# A nanobody against a plant DRBM domain

The nanobody covers a mostly helical surface on a DRBM domain-containing protein from fabids, where a hydrophobic patch lies beside a polar edge of aspartate and asparagine. Every structure and outcome here is a model prediction, and none comes from experiment.

Target sequence: MTSFLCLLPQVLFNVKHVSQSNIVELDGACYDNNWILPTYRVSPSDGGFQADVTVKGMEFECSSVGGLCSNPREARESAAAQVLAKLRSMAGQA

Starting nanobody: QVQLQESGGGLVQAGGSLRLSCAASGSISIFAPYGWYRQAPGKEREFVAGILFLGSTDYADSVKGRFTISRDNAKNTVYLQMNSLKPEDTAVYYCAVRTGGRGPPRLSLASGYNYWGQGTQVTVSS

Numbering runs sequentially along each chain, without an antibody scheme. In the starting binder's CDR1, Phe31 lies against target Glu25, Ala29, Leu84, Leu87 and Arg88, while Ile30 meets target Arg88 and Pro33 meets target Asp32. In CDR2, Leu52, Phe53 and Leu54 together cover target Asn33, Trp35, Phe60, Leu87, Met90 and Ala91. Framework Asn73 hydrogen-bonds to the backbone of target Ala91.

Each variant is made from the working design, the best binder so far, and compared with it.

## The polar edge and the rim

Changing Pro33 to Leu and Gly103 to Val is predicted to weaken binding. Pro33 rests on target Asp32, and Gly103 in CDR3 grazes target Tyr31 and Asp32, but the variant has no reliable placement on the target. Losing either proline's rigidity or glycine's freedom could distort a loop, and the pair does not show which matters. Neither change is kept.

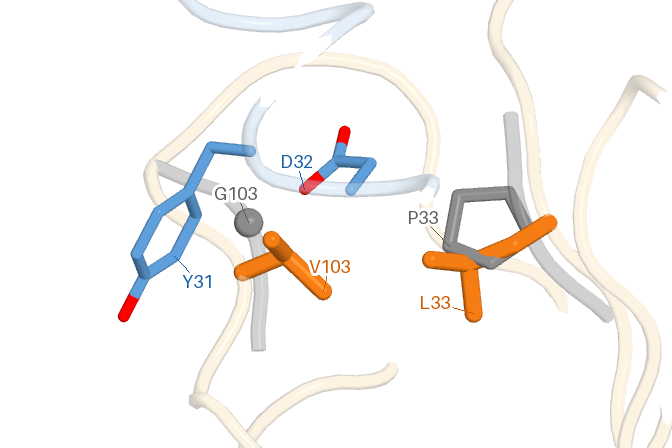
Gly103 to Val and Pro33 to Leu, laid onto the earlier pose near target Tyr31 and Asp32, with old side chains gray, new ones orange and target residues blue. Dashes in these pictures mark polar contacts in a single prediction; the description keeps to bonds found in a majority of the models.

If Gly100 to Arg is built into the binder, the target is expected to find it much the same partner. The glycine has no stable contact, whereas the arginine makes a backbone hydrogen bond to target Asp32, and binder Pro105 settles against that same residue. The extra contacts bring no clear advantage, so Gly100 stays.

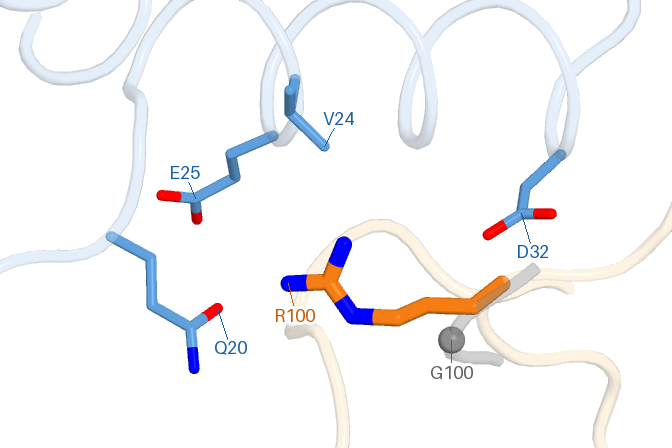
Gly100 to Arg, with the old binder laid onto the new pose, and target Gln20, Val24, Glu25 and Asp32.

The short prediction for Ser56 to Tyr: likely no change in binding. Neither side chain at this CDR2 position holds a contact with the target, so the ring apparently finds nothing useful to cover. The working design keeps serine.

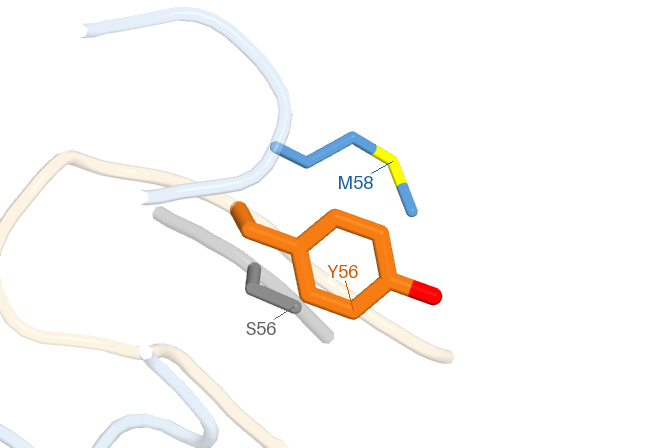
Ser56 to Tyr, shown with target Met58.

## CDR1 and CDR2 across the helical face

Once Phe31 to Leu is in the sequence, predicted affinity is lower. The phenylalanine spans target Ala29, Leu84 and Leu87 and reaches Glu25 and Arg88, while the leucine variant fails to dock convincingly. Since leucine is also hydrophobic, this single change suggests that the site needs the size or flat shape of the ring. Phe31 stays.

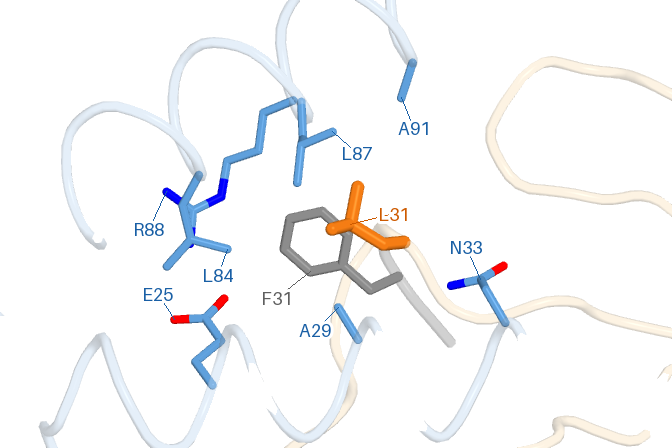
Phe31 to Leu among target Glu25, Ala29, Leu84, Leu87 and Arg88.

The variant with Pro33 to Arg, Leu52 to Asn and Pro104 to Ala, modelled with the target, is seemingly a weaker binder. In the working design, Pro33 and Leu52 sit on target Asp32 and Asn33 respectively, and Pro104 brushes target Tyr31 and Asp32. The variant's position is uncertain, even with a positive charge offered near the aspartate. Removing two prolines may loosen the loops, but no change is isolated and all are dropped.

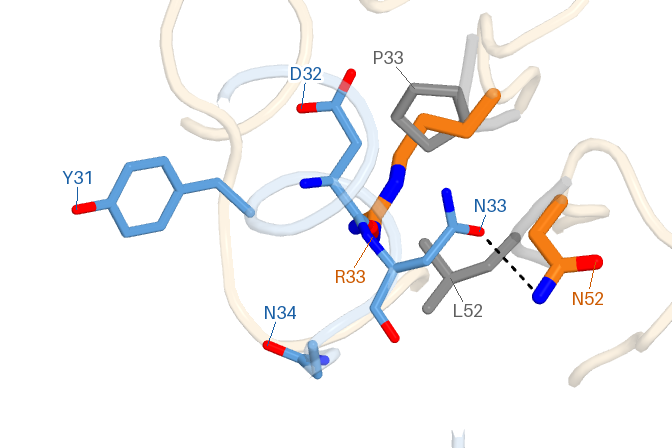
Pro33 to Arg and Leu52 to Asn beside target Tyr31, Asp32, Asn33 and Asn34.

Changing Phe31 to Arg, Phe53 to Leu and Pro104 to Lys weakens computed binding. This removes both the Phe31 ring and the Phe53 ring, which lies on target Asn33, Trp35, Leu87 and Ala91, and no trustworthy complex results. A charge in the largely hydrophobic site of Phe31 is a plausible cause, though the other changes may contribute. The variant is set aside.

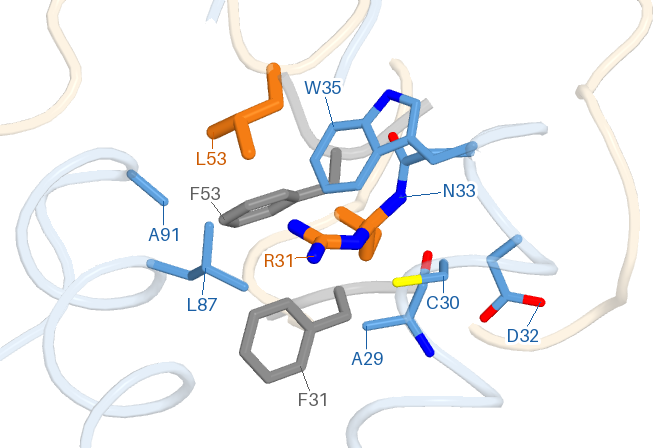
Phe31 to Arg and Phe53 to Leu with target Ala29, Asn33, Trp35, Leu87 and Ala91.

If Ile30 to Asn, Leu52 to Ala and Leu54 to Glu are introduced, the target is predicted to find the binder a looser partner. Ile30 contacts target Arg88, Leu52 target Asn33, and Leu54 target Trp35, Phe60 and Met90. With all three replaced, the binder has no well-defined seat. Glutamate seems especially ill suited, as that hydrophobic cluster offers little to offset a buried charge, but its effect is not separated. None is retained.

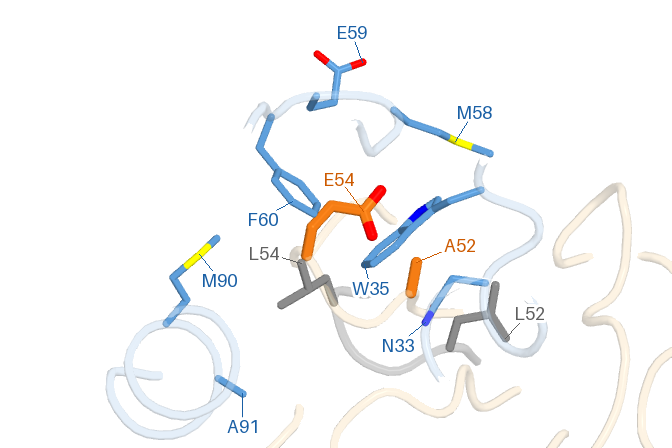
Leu54 to Glu and Leu52 to Ala with target Asn33, Trp35, Phe60 and Met90.

The short version for Leu54 to Gly with Gly103 to Ser: likely worse binding in the model. Glycine leaves no side chain to cover target Trp35, Phe60 and Met90, and the variant cannot be placed with confidence. Gly103 only skims the target, so the missing leucine is the likelier explanation, although it is not tested alone. The working design stands.

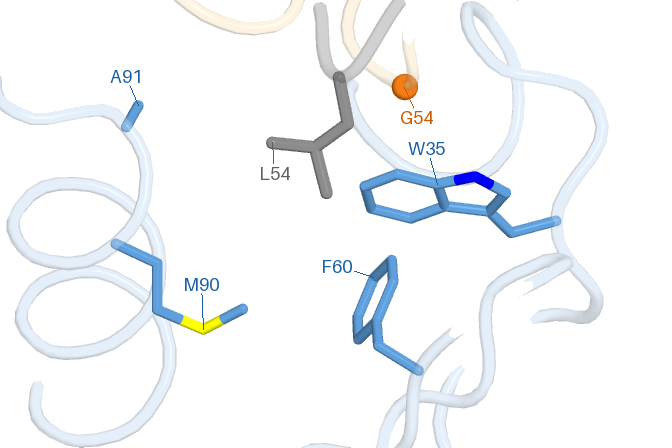
Leu54 to Gly beside target Trp35, Phe60, Met90 and Ala91.

Once Ile30 to Ala, Leu52 to Pro and Gly103 to Lys are in the sequence, expected affinity is about the same. Ala30 loses the contact with target Arg88, Pro52 only grazes target Asn33, and Lys103 brushes target Tyr31. Elsewhere, binder Ser56 gains a hydrogen bond to target Glu59, and binder Arg106 a backbone hydrogen bond to target Asn34. Either these gains offset the losses or Ile30 and Leu52 contribute little. The changes are not carried forward.

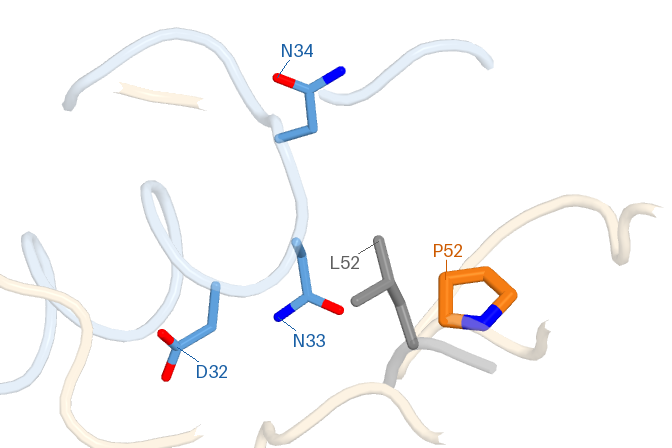
Leu52 to Pro near target Asp32, Asn33 and Asn34.

The Phe53 to Gln variant, modelled in complex, appears to bind more weakly. Phe53 combines a backbone hydrogen bond to target Asn33 with packing against target Asn33, Trp35, Leu87 and Ala91. Glutamine could in principle keep the backbone bond, yet it gives no dependable pose, which suggests that nonpolar packing matters here. It is discarded.

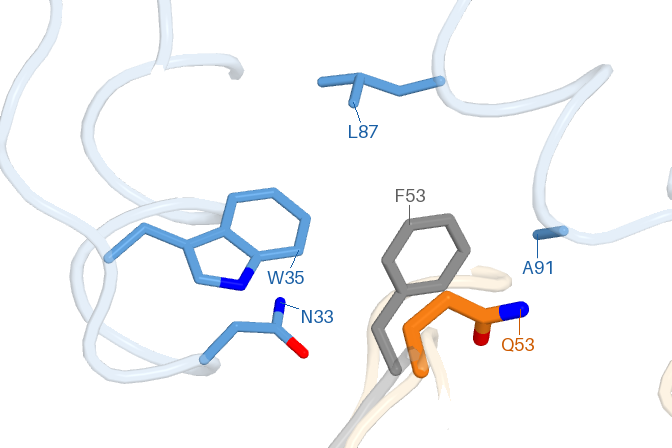
Phe53 to Gln with target Asn33, Trp35, Leu87 and Ala91.

Changing Pro33 to Lys, Phe53 to Met and Pro104 to His is computed to weaken binding. The original residues touch target Asp32, the Trp35 patch and, faintly, Tyr31, while the variant's contacts cannot be assigned. Methionine preserves hydrophobicity and cannot be blamed on this evidence. Every variant lacking Pro33 has fared worse, hinting that its ring shapes CDR1, but each carries other changes too. This set is also dropped.

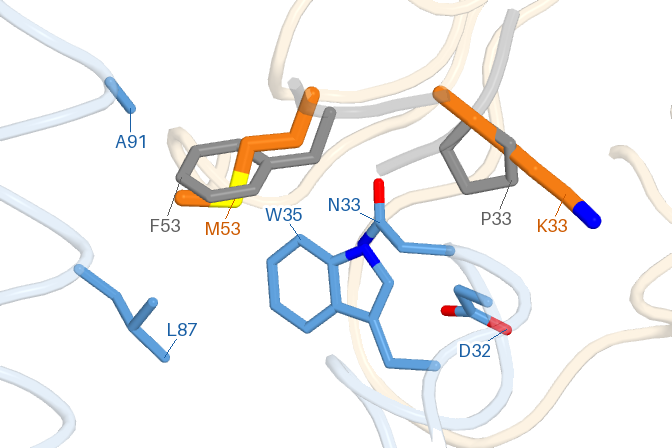
Phe53 to Met and Pro33 to Lys with target Asp32, Asn33, Trp35, Leu87 and Ala91.

## CDR3 beside target Tyr31 and Asp32

If Arg102 to Phe is engineered into the binder, the target is predicted to find it a tighter partner. The arginine has no lasting contact, and the phenylalanine only brushes target Asp32. The gains appear nearby: binder Arg98 forms a salt bridge with target Asp32, and binder Pro105 lies against target Tyr31. The benefit therefore seems indirect, perhaps through a different seating of CDR3. This variant becomes the working design.

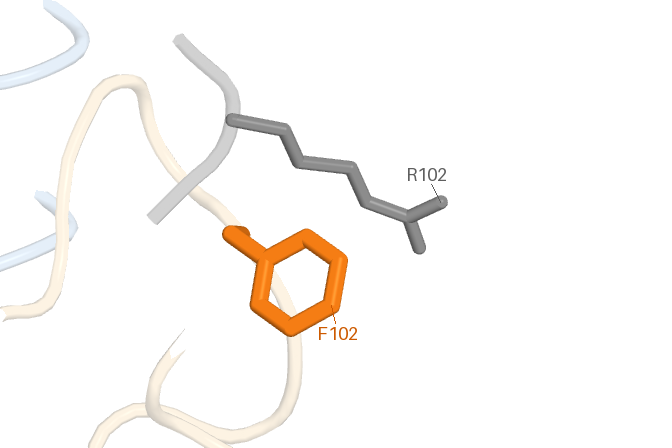
Arg102 to Phe, with no target residue close enough to be drawn.

The short prediction for Leu52 to Thr, Arg98 to Trp and Pro105 to Ser: likely much worse binding. In the working design, Leu52 meets target Asn33, Arg98 pairs with target Asp32, and Pro105 touches target Tyr31 and makes a backbone hydrogen bond to target Asn34. The variant has no credible bound arrangement. Tryptophan cannot supply the salt bridge, which may explain part of the large drop, but the three changes are not separated. None is kept.

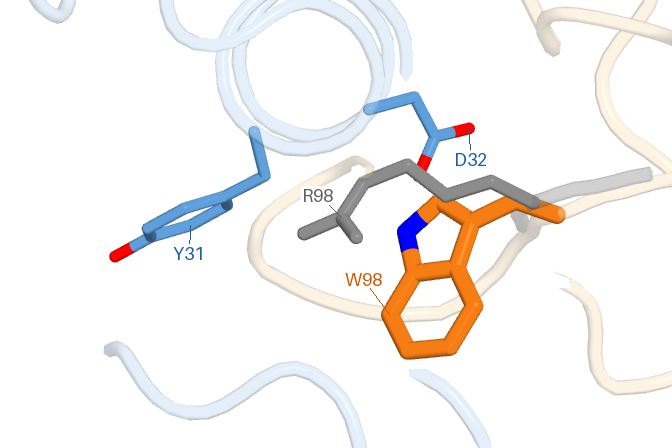
Arg98 to Trp beside target Tyr31 and Asp32.

## CDR2 and its neighboring loops

Once Phe53 to Ile and Pro105 to Val are in the sequence, modelled affinity is higher. Ile53 keeps the backbone hydrogen bond to target Asn33 and the contacts with target Trp35 and Ala91, while trading packing on Leu87 for Asn33. Val105 shifts from target Tyr31 to Asp32 and retains the backbone bond to target Asn34. Binder Asn73 regains its bond to target Ala91.

Against these gains, binder Arg98 loses its packing on target Asp32, and binder Gly101 and Gly103 lose backbone bonds to target Asp32 and Tyr31. Position 53 evidently can do without an aromatic ring in this setting, but credit belongs to the pair, and both join the working design.

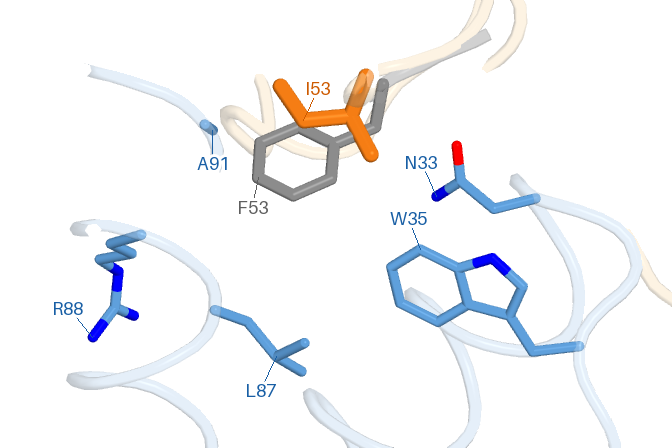
Phe53 to Ile with target Asn33, Trp35, Leu87, Arg88 and Ala91.

The Ser56 to Pro variant, modelled with the target, is seemingly a stronger binder. Neither residue engages the target consistently, so contacts do not explain the result. Tyrosine here makes no clear difference, which would fit a benefit from proline restraining the CDR2 backbone. Pro56 is carried forward.

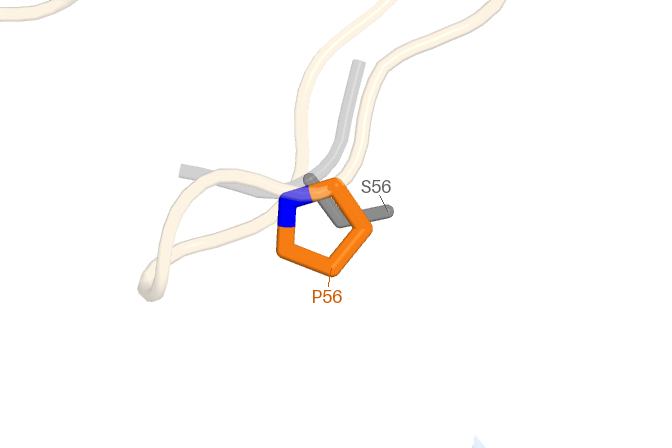
Ser56 to Pro, with no target residue near enough to show.

Changing Leu54 to Phe leaves predicted binding essentially unchanged. Leucine already covers target Trp35, Phe60, Met90 and Ala91, and the ring adds target Leu87. Either large hydrophobic side chain seems to satisfy the patch, and the working design keeps leucine.

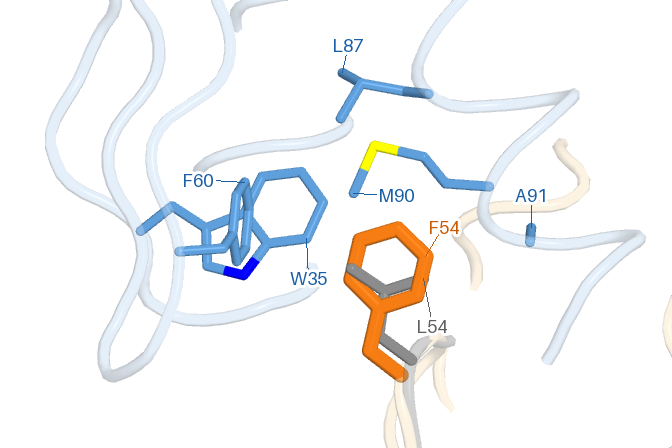
Leu54 to Phe among target Trp35, Phe60, Leu87, Met90 and Ala91.

If Ala32 to Ser, Leu54 to Phe and Gly103 to Pro go in together, the target is expected to find the binder a tighter partner. Ser32 and Pro103 make only glancing contacts with target Asp32 and Tyr31 respectively, as their predecessors do, and Phe54 again reaches target Leu87. Binder Ile30 gains packing on target Ala91, and binder Phe31 on target Trp35 and Arg88. Because Phe54 alone is neutral, the gain probably involves Ser32, Pro103 or the combination, perhaps by adjusting how the loops sit. All three are kept.

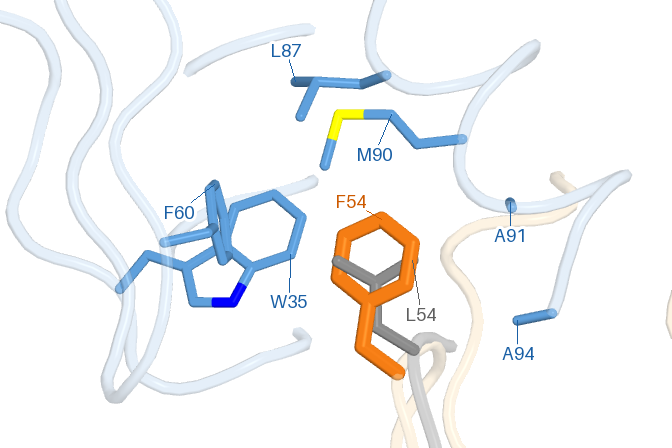
Leu54 to Phe with target Trp35, Phe60, Leu87, Met90, Ala91 and Ala94.

## The whole interface

This last variant is the best overall, with a confidently modelled interface and far better predicted binding than the start. It carries Ala32 to Ser, Phe53 to Ile, Leu54 to Phe, Ser56 to Pro, Arg102 to Phe, Gly103 to Pro and Pro105 to Val.

Final nanobody: QVQLQESGGGLVQAGGSLRLSCAASGSISIFSPYGWYRQAPGKEREFVAGILIFGPTDYADSVKGRFTISRDNAKNTVYLQMNSLKPEDTAVYYCAVRTGGFPPVRLSLASGYNYWGQGTQVTVSS

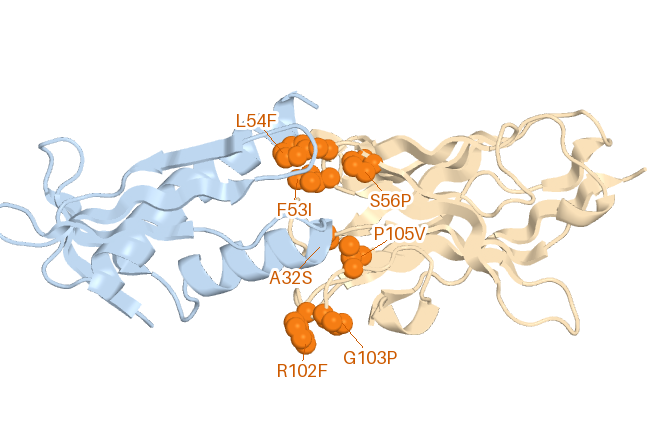
The whole final complex, with the target pale blue, the binder pale orange and side chains that differ from the start as orange spheres.

The predictions favor a hydrophobic core at binder positions 31, 53 and 54. Position 31 does best with phenylalanine against target Ala29, Trp35, Leu84, Leu87 and Arg88. Position 53 suits isoleucine or phenylalanine over target Trp35 and Ala91, with a backbone hydrogen bond to target Asn33. Position 54 accepts leucine or phenylalanine against target Trp35, Phe60 and Met90.

Along the polar edge, the favored design holds target Asp32 with binder Pro33, Val105 and the Arg98 salt bridge. Binder Phe102 and Pro104 cover target Tyr31, while Val105 makes backbone hydrogen bonds to target Tyr31 and Asn34. Residues with little direct contact also deserve attention, since Phe102 and Pro56 each improve predicted binding when introduced alone.

The predictions argue against shrinking Phe31 or making position 53 polar. Less certainly, because the evidence comes from combined changes, they also argue against a charge at 31 or 54, glycine at 54, and replacing Pro33 or Arg98.